# Exploring substitutions in a minibinder against a transposase

The target is a transposase, or possibly one domain of it. The site examined here combines a helix, the loop leading into it and a neighbouring strand.

Target sequence: MKTESSLIVRAPPGRQLDLLRGEAARIAKANDVNWCTDRAAIGTRFCFDNDKAKTSFARICDDNGVPYQDG

Starting binder, 85 residues: SLYTSQQALDIVYNKMDEVDEENDIIVDEREYKFRLAFISSAKKAFEKAEKYSINDIKKAIIKAYGKASKYVKDEKLFKLLLNLQ

Here is the predicted structure of the unmutated complex.
Amino acid sequence: MKTESSLIVRAPPGRQLDLLRGEAARIAKANDVNWCTDRAAIGTRFCFDNDKAKTSFARICDDNGVPYQDG
Amino acid sequence: SLYTSQQALDIVYNKMDEVDEENDIIVDEREYKFRLAFISSAKKAFEKAEKYSINDIKKAIIKAYGKASKYVKDEKLFKLLLNLQ
């Protein structure tokens, strides 16, 4: 299930993925949009209602050295 | 077998990851709040003794689900999380 803007993130499940979900929740709240994640073939898809929130989350991934791709 | 607090918590985390992968679980804001409450309860359960059996871990999962189910109720997910070896 996809929203308008999504990013596939390659992070280990468990603690690190939960921390990234916390960041996604904060960003979504700051932008007043919905968010979710689901499983993709090569990682976890982070979905946001708009591109601004997705871009902000991508910067979090960059800052933390987390590989990601559009998806 | 008997498990330390860390091993018991790892078993719960590993089971959650297994269920997520096998069932294409979507995690939105409510499911995320469920997971935070669930893990918090499990951590507290594993602070009470030195060692835990599989049955102790199952009891912790039952209690954790009870506390977390106010955010999301999913009987199928609950049964899957209890399926430990």

All structures and outcomes here come from computation, not from experiment.

In the starting model, binder Y32 rests against target R21, G22 and W35 and hydrogen-bonds to the backbone of G22. A binder loop carrying I26 and V27 meets the target strand. Binder D17 touches target P13, and binder R35 lies near the similarly charged target R21.

Each variant is made from, and compared with, the best design so far, called the reference. Substitutions always refer to the binder.

## E to M at position 29, A to L at position 42

In helix 2, E29 hydrogen-bonds to target W35, while A42 has no steady target contact. If these substitutions are introduced, binding is predicted to weaken. The binder adopts a different pose, with M29 against target A41 and I42. Losing the hydrogen bond may favor this shift, though L42 could also contribute.

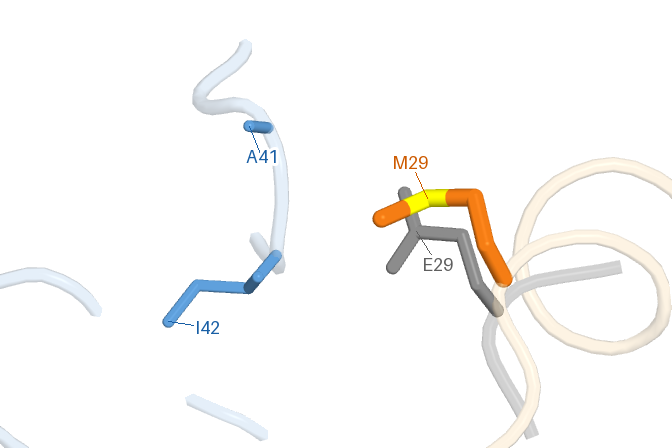
E to M at position 29, with the old binder overlaid on the new pose: old side chain gray, new one orange, target A41 and I42 blue. Dashes in these pictures mark polar contacts in a single prediction; the text counts only contacts that most of the models share.

## D to L at position 28

Loop residue D28 only grazes target W35 and C36. This variant's predicted binding falls far below that of the reference, and no reliable pose emerges. Aspartate often stabilizes turns, so it may shape this loop in a way leucine cannot.

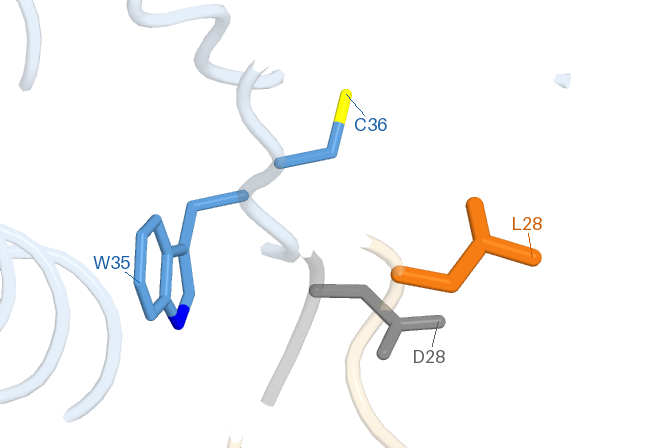
D to L at position 28, beside target W35 and C36.

## I to Y at position 26, V to Y at position 27, D to E at position 28

I26 rests on target C36. V27 contacts target R21 and forms a backbone hydrogen bond with target T37, while D28 brushes the strand. If these substitutions are made, binding is expected to be much poorer. The binder cannot be placed with confidence, perhaps because two bulky rings crowd a loop that must approach the strand closely.

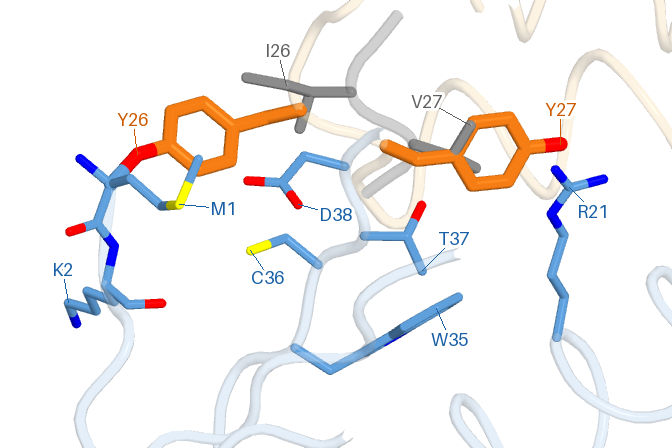
I to Y at position 26 and V to Y at position 27, with target residues including R21, W35, C36 and T37.

## L to K at position 36, K to E at position 79

Neither L36 in helix 2 nor K79 in helix 4 steadily contacts the target. Together, the substitutions improve predicted affinity, and this variant becomes the reference. The new residues also stay off the target, but binder D17 gains a salt bridge with target R39. The benefit appears indirect and cannot be assigned to either substitution.

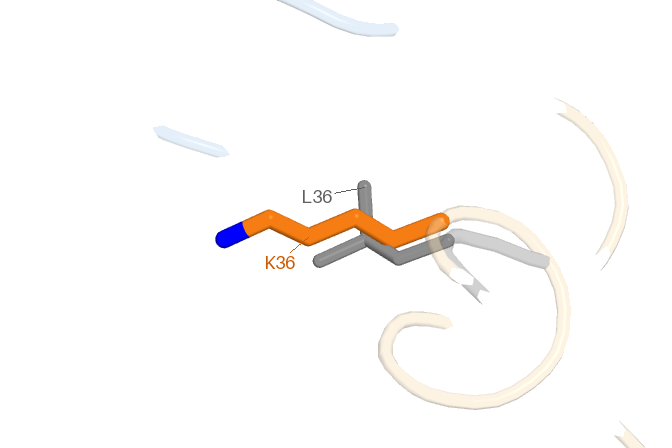
L to K at binder position 36.

## Y to L at position 13, M to L at position 16, D to G at position 24

In the reference, Y13 of helix 1 lies against target G14 and hydrogen-bonds to target D18. M16 and loop residue D24 have no lasting target contacts. With these substitutions, binding is predicted to weaken sharply, leaving no dependable pose. Leucine cannot supply tyrosine's hydrogen bond and glycine may loosen the loop, but any of the three could be responsible.

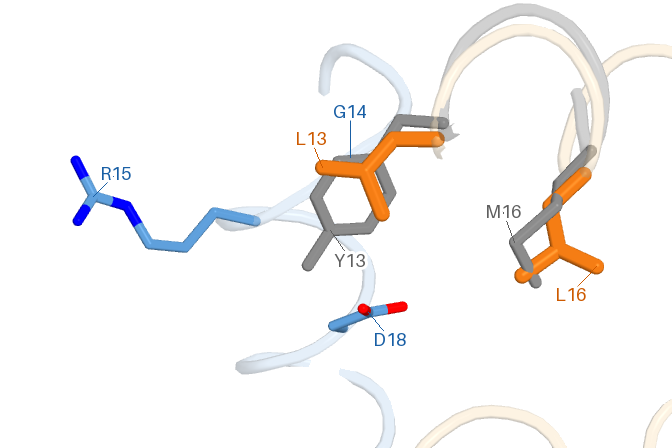
Y to L at position 13 and M to L at position 16, overlaid on the earlier pose near target G14, R15 and D18.

## M to L at position 16

M16, in helix 1 and off the interface, now changes alone. The variant greatly underperforms the reference in modelled binding and has no reliable pose. This substitution could therefore suffice to explain the previous result, although target contacts do not reveal why.

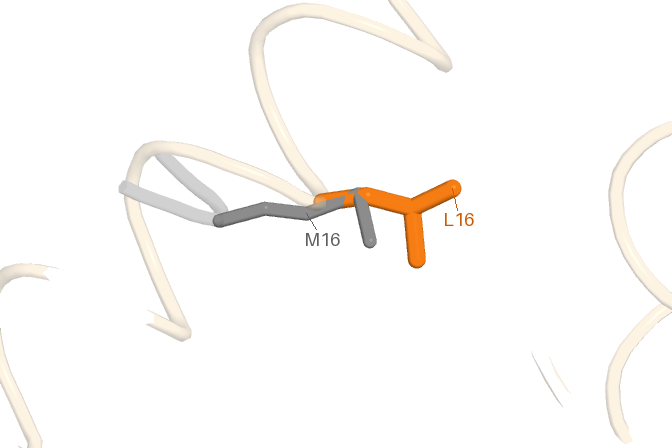
M to L at binder position 16.

## E to Y at position 31

E31 sits in helix 2 without a steady partner on the target. If it becomes tyrosine, binding is expected to be far poorer. The binder's placement becomes uncertain, for reasons the contacts do not show.

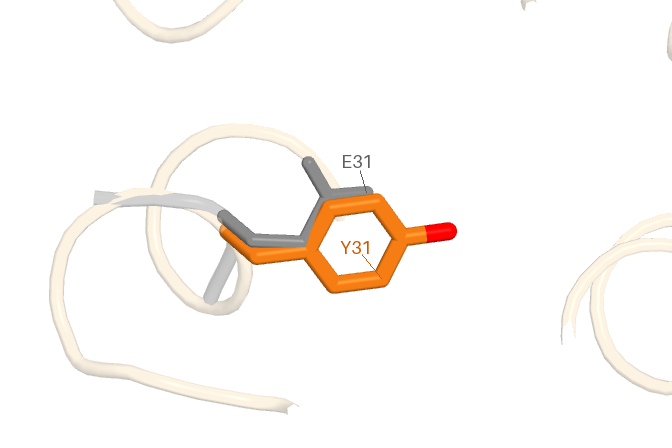
E to Y at binder position 31, overlaid on the earlier pose.

## V to Y at position 27

V27 lies against target R21 and pairs its backbone with target T37. Introduced alone, tyrosine severely compromises predicted affinity, and no convincing complex forms. Compact, branched valine favors an extended backbone and probably fits where a large ring does not.

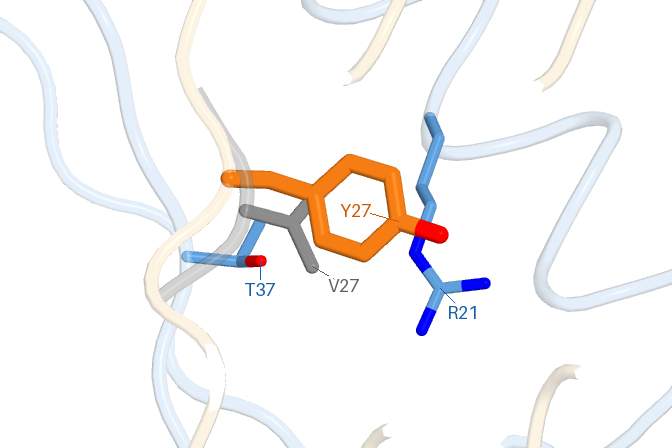
V to Y at position 27, beside target R21 and T37.

## S to A at position 5, M to L at position 16, E to Y at position 31

None of these helical residues holds a steady target contact. If all three substitutions are introduced, binding is predicted to improve, and they are carried forward.

The new side chains remain off the interface. Binder D17 trades its salt bridge with target R39 for a hydrogen bond to the backbone of target G14, and binder Y32 picks up hydrogen bonds to the backbones of target D18 and G22. A subtle repositioning of the helices may be responsible. L16 and Y31 are each very unfavorable alone, so single effects cannot simply be added.

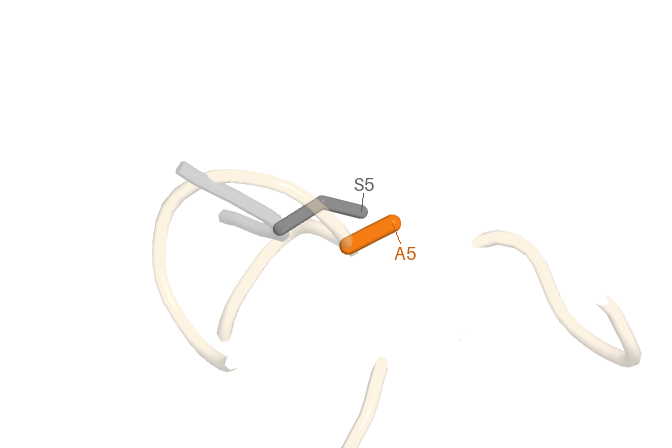
S to A at binder position 5.

## Q to N at position 6, D to G at position 24, L to K at position 80

Q6 in helix 1, D24 in the loop and L80 in helix 4 all lack stable target contacts. This variant's computed binding trails the reference by a wide margin, with no trustworthy pose. The cause may lie within the binder, since asparagine suits helices less than glutamine does and glycine adds flexibility.

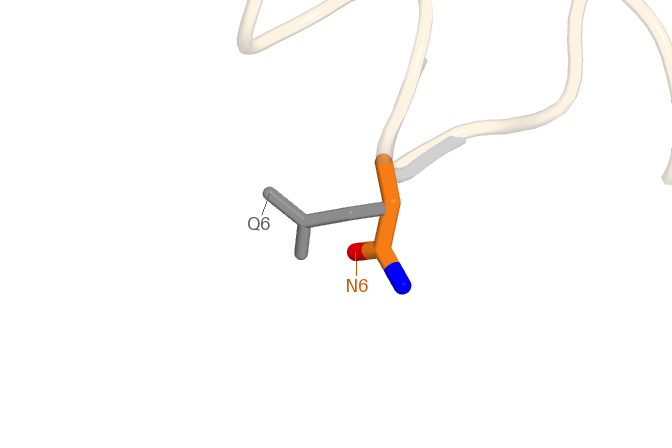
Q to N at binder position 6, overlaid on the earlier pose.

## Y to I at position 13, E to R at position 21, D to E at position 28

Y13 touches target G14 and R15, E21 in helix 1 meets target R39, and D28 skims the strand. If these substitutions are made, binding is expected to be much poorer. No clear pose remains. Arginine at position 21 may repel target R39, though losing the aromatic ring or altering the loop could matter as much.

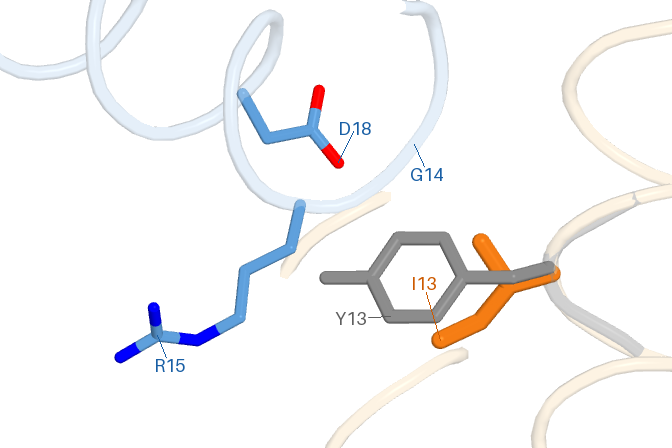
Y to I at position 13, overlaid on the earlier pose near target G14, R15 and D18.

## A to G at position 64

A64 lies in helix 3, off the interface. Glycine here improves predicted affinity, giving a new reference. G64 makes no steady target contact either, but binder Y32 now also packs against target D18. Removing a methyl group may let the helices settle differently, even though glycine usually destabilizes a helix.

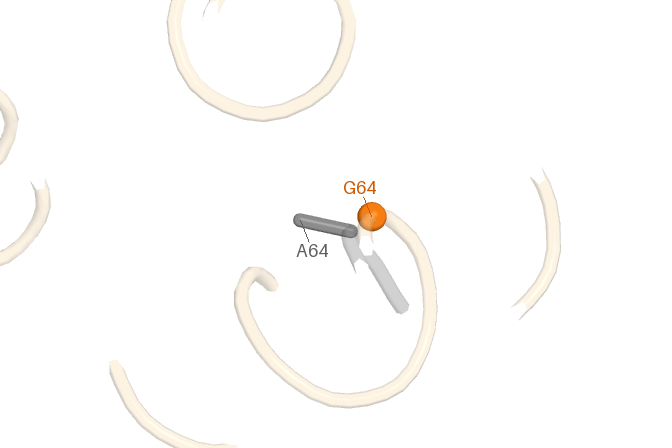
A to G at binder position 64.

## Y to F at position 13, D to E at position 28

Y13 contacts target G14 and R15 and hydrogen-bonds to target D18, while D28 lightly touches target W35 and C36. With both substitutions, binding is predicted to weaken greatly, and the pose is unresolved. Phenylalanine lacks the hydroxyl for that hydrogen bond, and the longer glutamate may disturb the loop. Either small change could explain the loss.

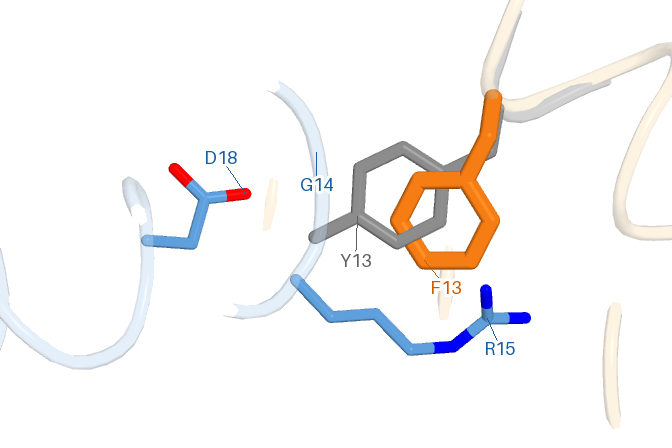
Y to F at position 13, overlaid on the earlier pose near target G14, R15 and D18.

## Q to N at position 6, G to A at position 64

Neither Q6 nor G64 steadily touches the target. The variant's modelled binding falls far short of the reference, without a reliable pose. Restoring alanine undoes an earlier gain, and N6 appears in a second poor variant, so both may contribute.

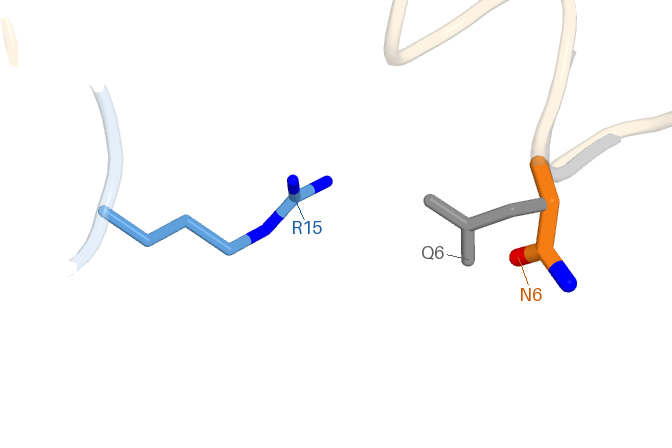
Q to N at position 6, overlaid on the earlier pose with target R15.

## E to K at position 79, N to A at position 83

E79 and loop residue N83 sit outside the interface. If these substitutions are made, binding is expected to be comparable, and the reference stays unchanged. Neither new residue engages the target. The tolerated return to K79 hints that K36 matters more in their earlier pairing, although it is never tested alone.

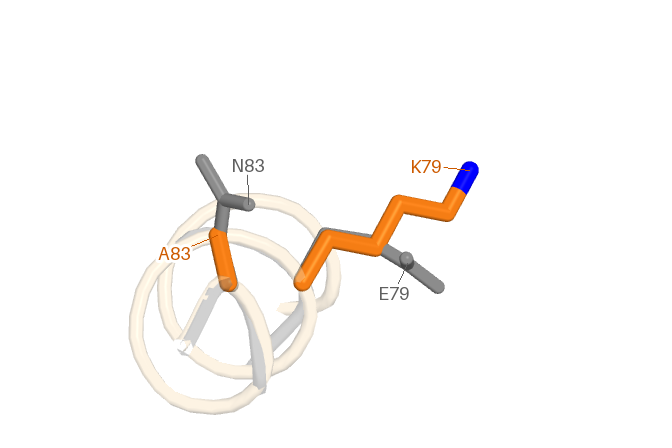
E to K at position 79 and N to A at position 83 of the binder.

## L to F at position 9, D to H at position 28, E to D at position 29

L9 in helix 1 has no steady target contact, D28 grazes the strand, and E29 hydrogen-bonds to target W35. Together, the substitutions lower predicted affinity. F9 stays off the target, H28 still grazes the strand, and D29 both hydrogen-bonds to and packs against W35. However, binder Y32 loses its packing on target D18, suggesting that a preserved local bond can accompany a poorer fit nearby.

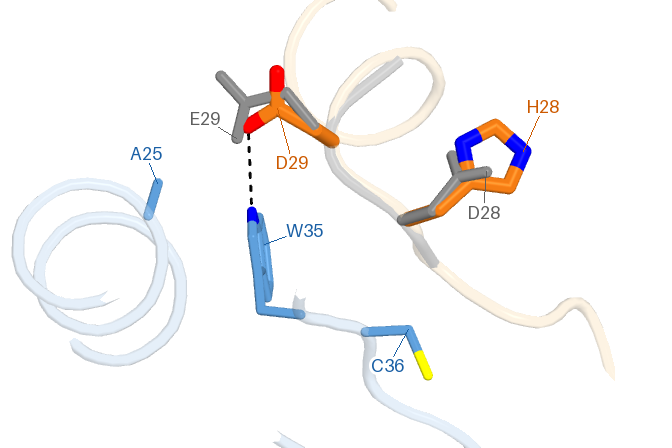
D to H at position 28 and E to D at position 29, with target A25, W35 and C36.

## D to L at position 10, Y to E at position 13, Y to H at position 32

D10 in helix 1 is off the interface. Y13 engages target G14, R15 and D18, while Y32 spans target D18, R21, G22 and W35. If these substitutions are introduced, binding is predicted to weaken greatly.

L10 and E13 make no steady target contacts, and H32 retains only the packing on R21 and W35. Binder E21 gains a backbone hydrogen bond with target R39, while binder D17 touches target P13 but approaches the negative target D18. Losing much of both tyrosines' contact probably outweighs the additions.

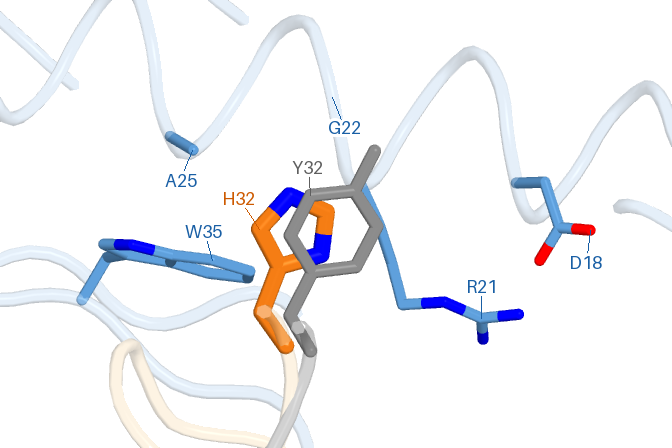
Y to H at position 32, with target D18, R21, G22, A25 and W35.

## The resulting design

The best design is the variant that introduces G64, which also carries A5, L16, Y31, K36 and E79. Its modelled interface is confident, and its predicted binding is far better than that of the starting binder.

Final sequence: SLYTAQQALDIVYNKLDEVDEENDIIVDERYYKFRKAFISSAKKAFEKAEKYSINDIKKAIIKGYGKASKYVKDEKLFELLLNLQ

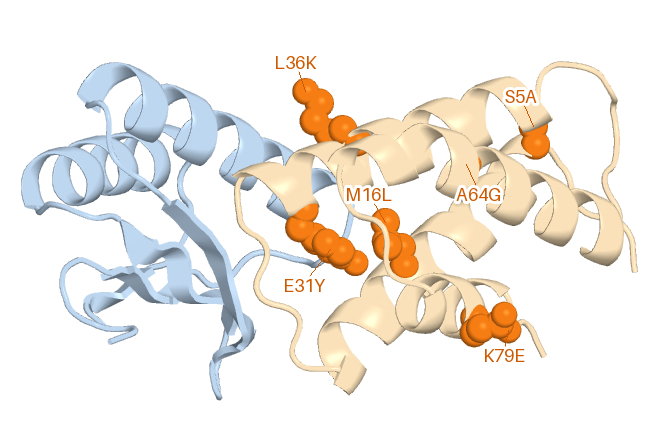
The final complex, with the target pale blue, the binder pale orange and side chains that differ from the start as orange spheres.

## What this target wants from a binder

The predictions favor tyrosines at binder positions 13 and 32, each combining ring packing with hydrogen bonding around the target helix. Every variant replacing either fares much worse, though always with other substitutions present. Along the target strand, they favor I26 against C36, a compact V27 paired with T37, and aspartate at position 28.

Polar residues complete the modelled interface. Binder D17 and E29 hydrogen-bond to target G14 and W35, respectively, while binder E21 and R35 form salt bridges with target R39 and D18.

The predictions argue most directly against tyrosine at position 27 and leucine at position 28, and more tentatively against glutamate at 28, a positive charge at 21 and asparagine at 6. All retained substitutions lie outside the interface. The favored approach is thus to preserve the contact residues and explore the scaffold behind them, judging each combination as a whole.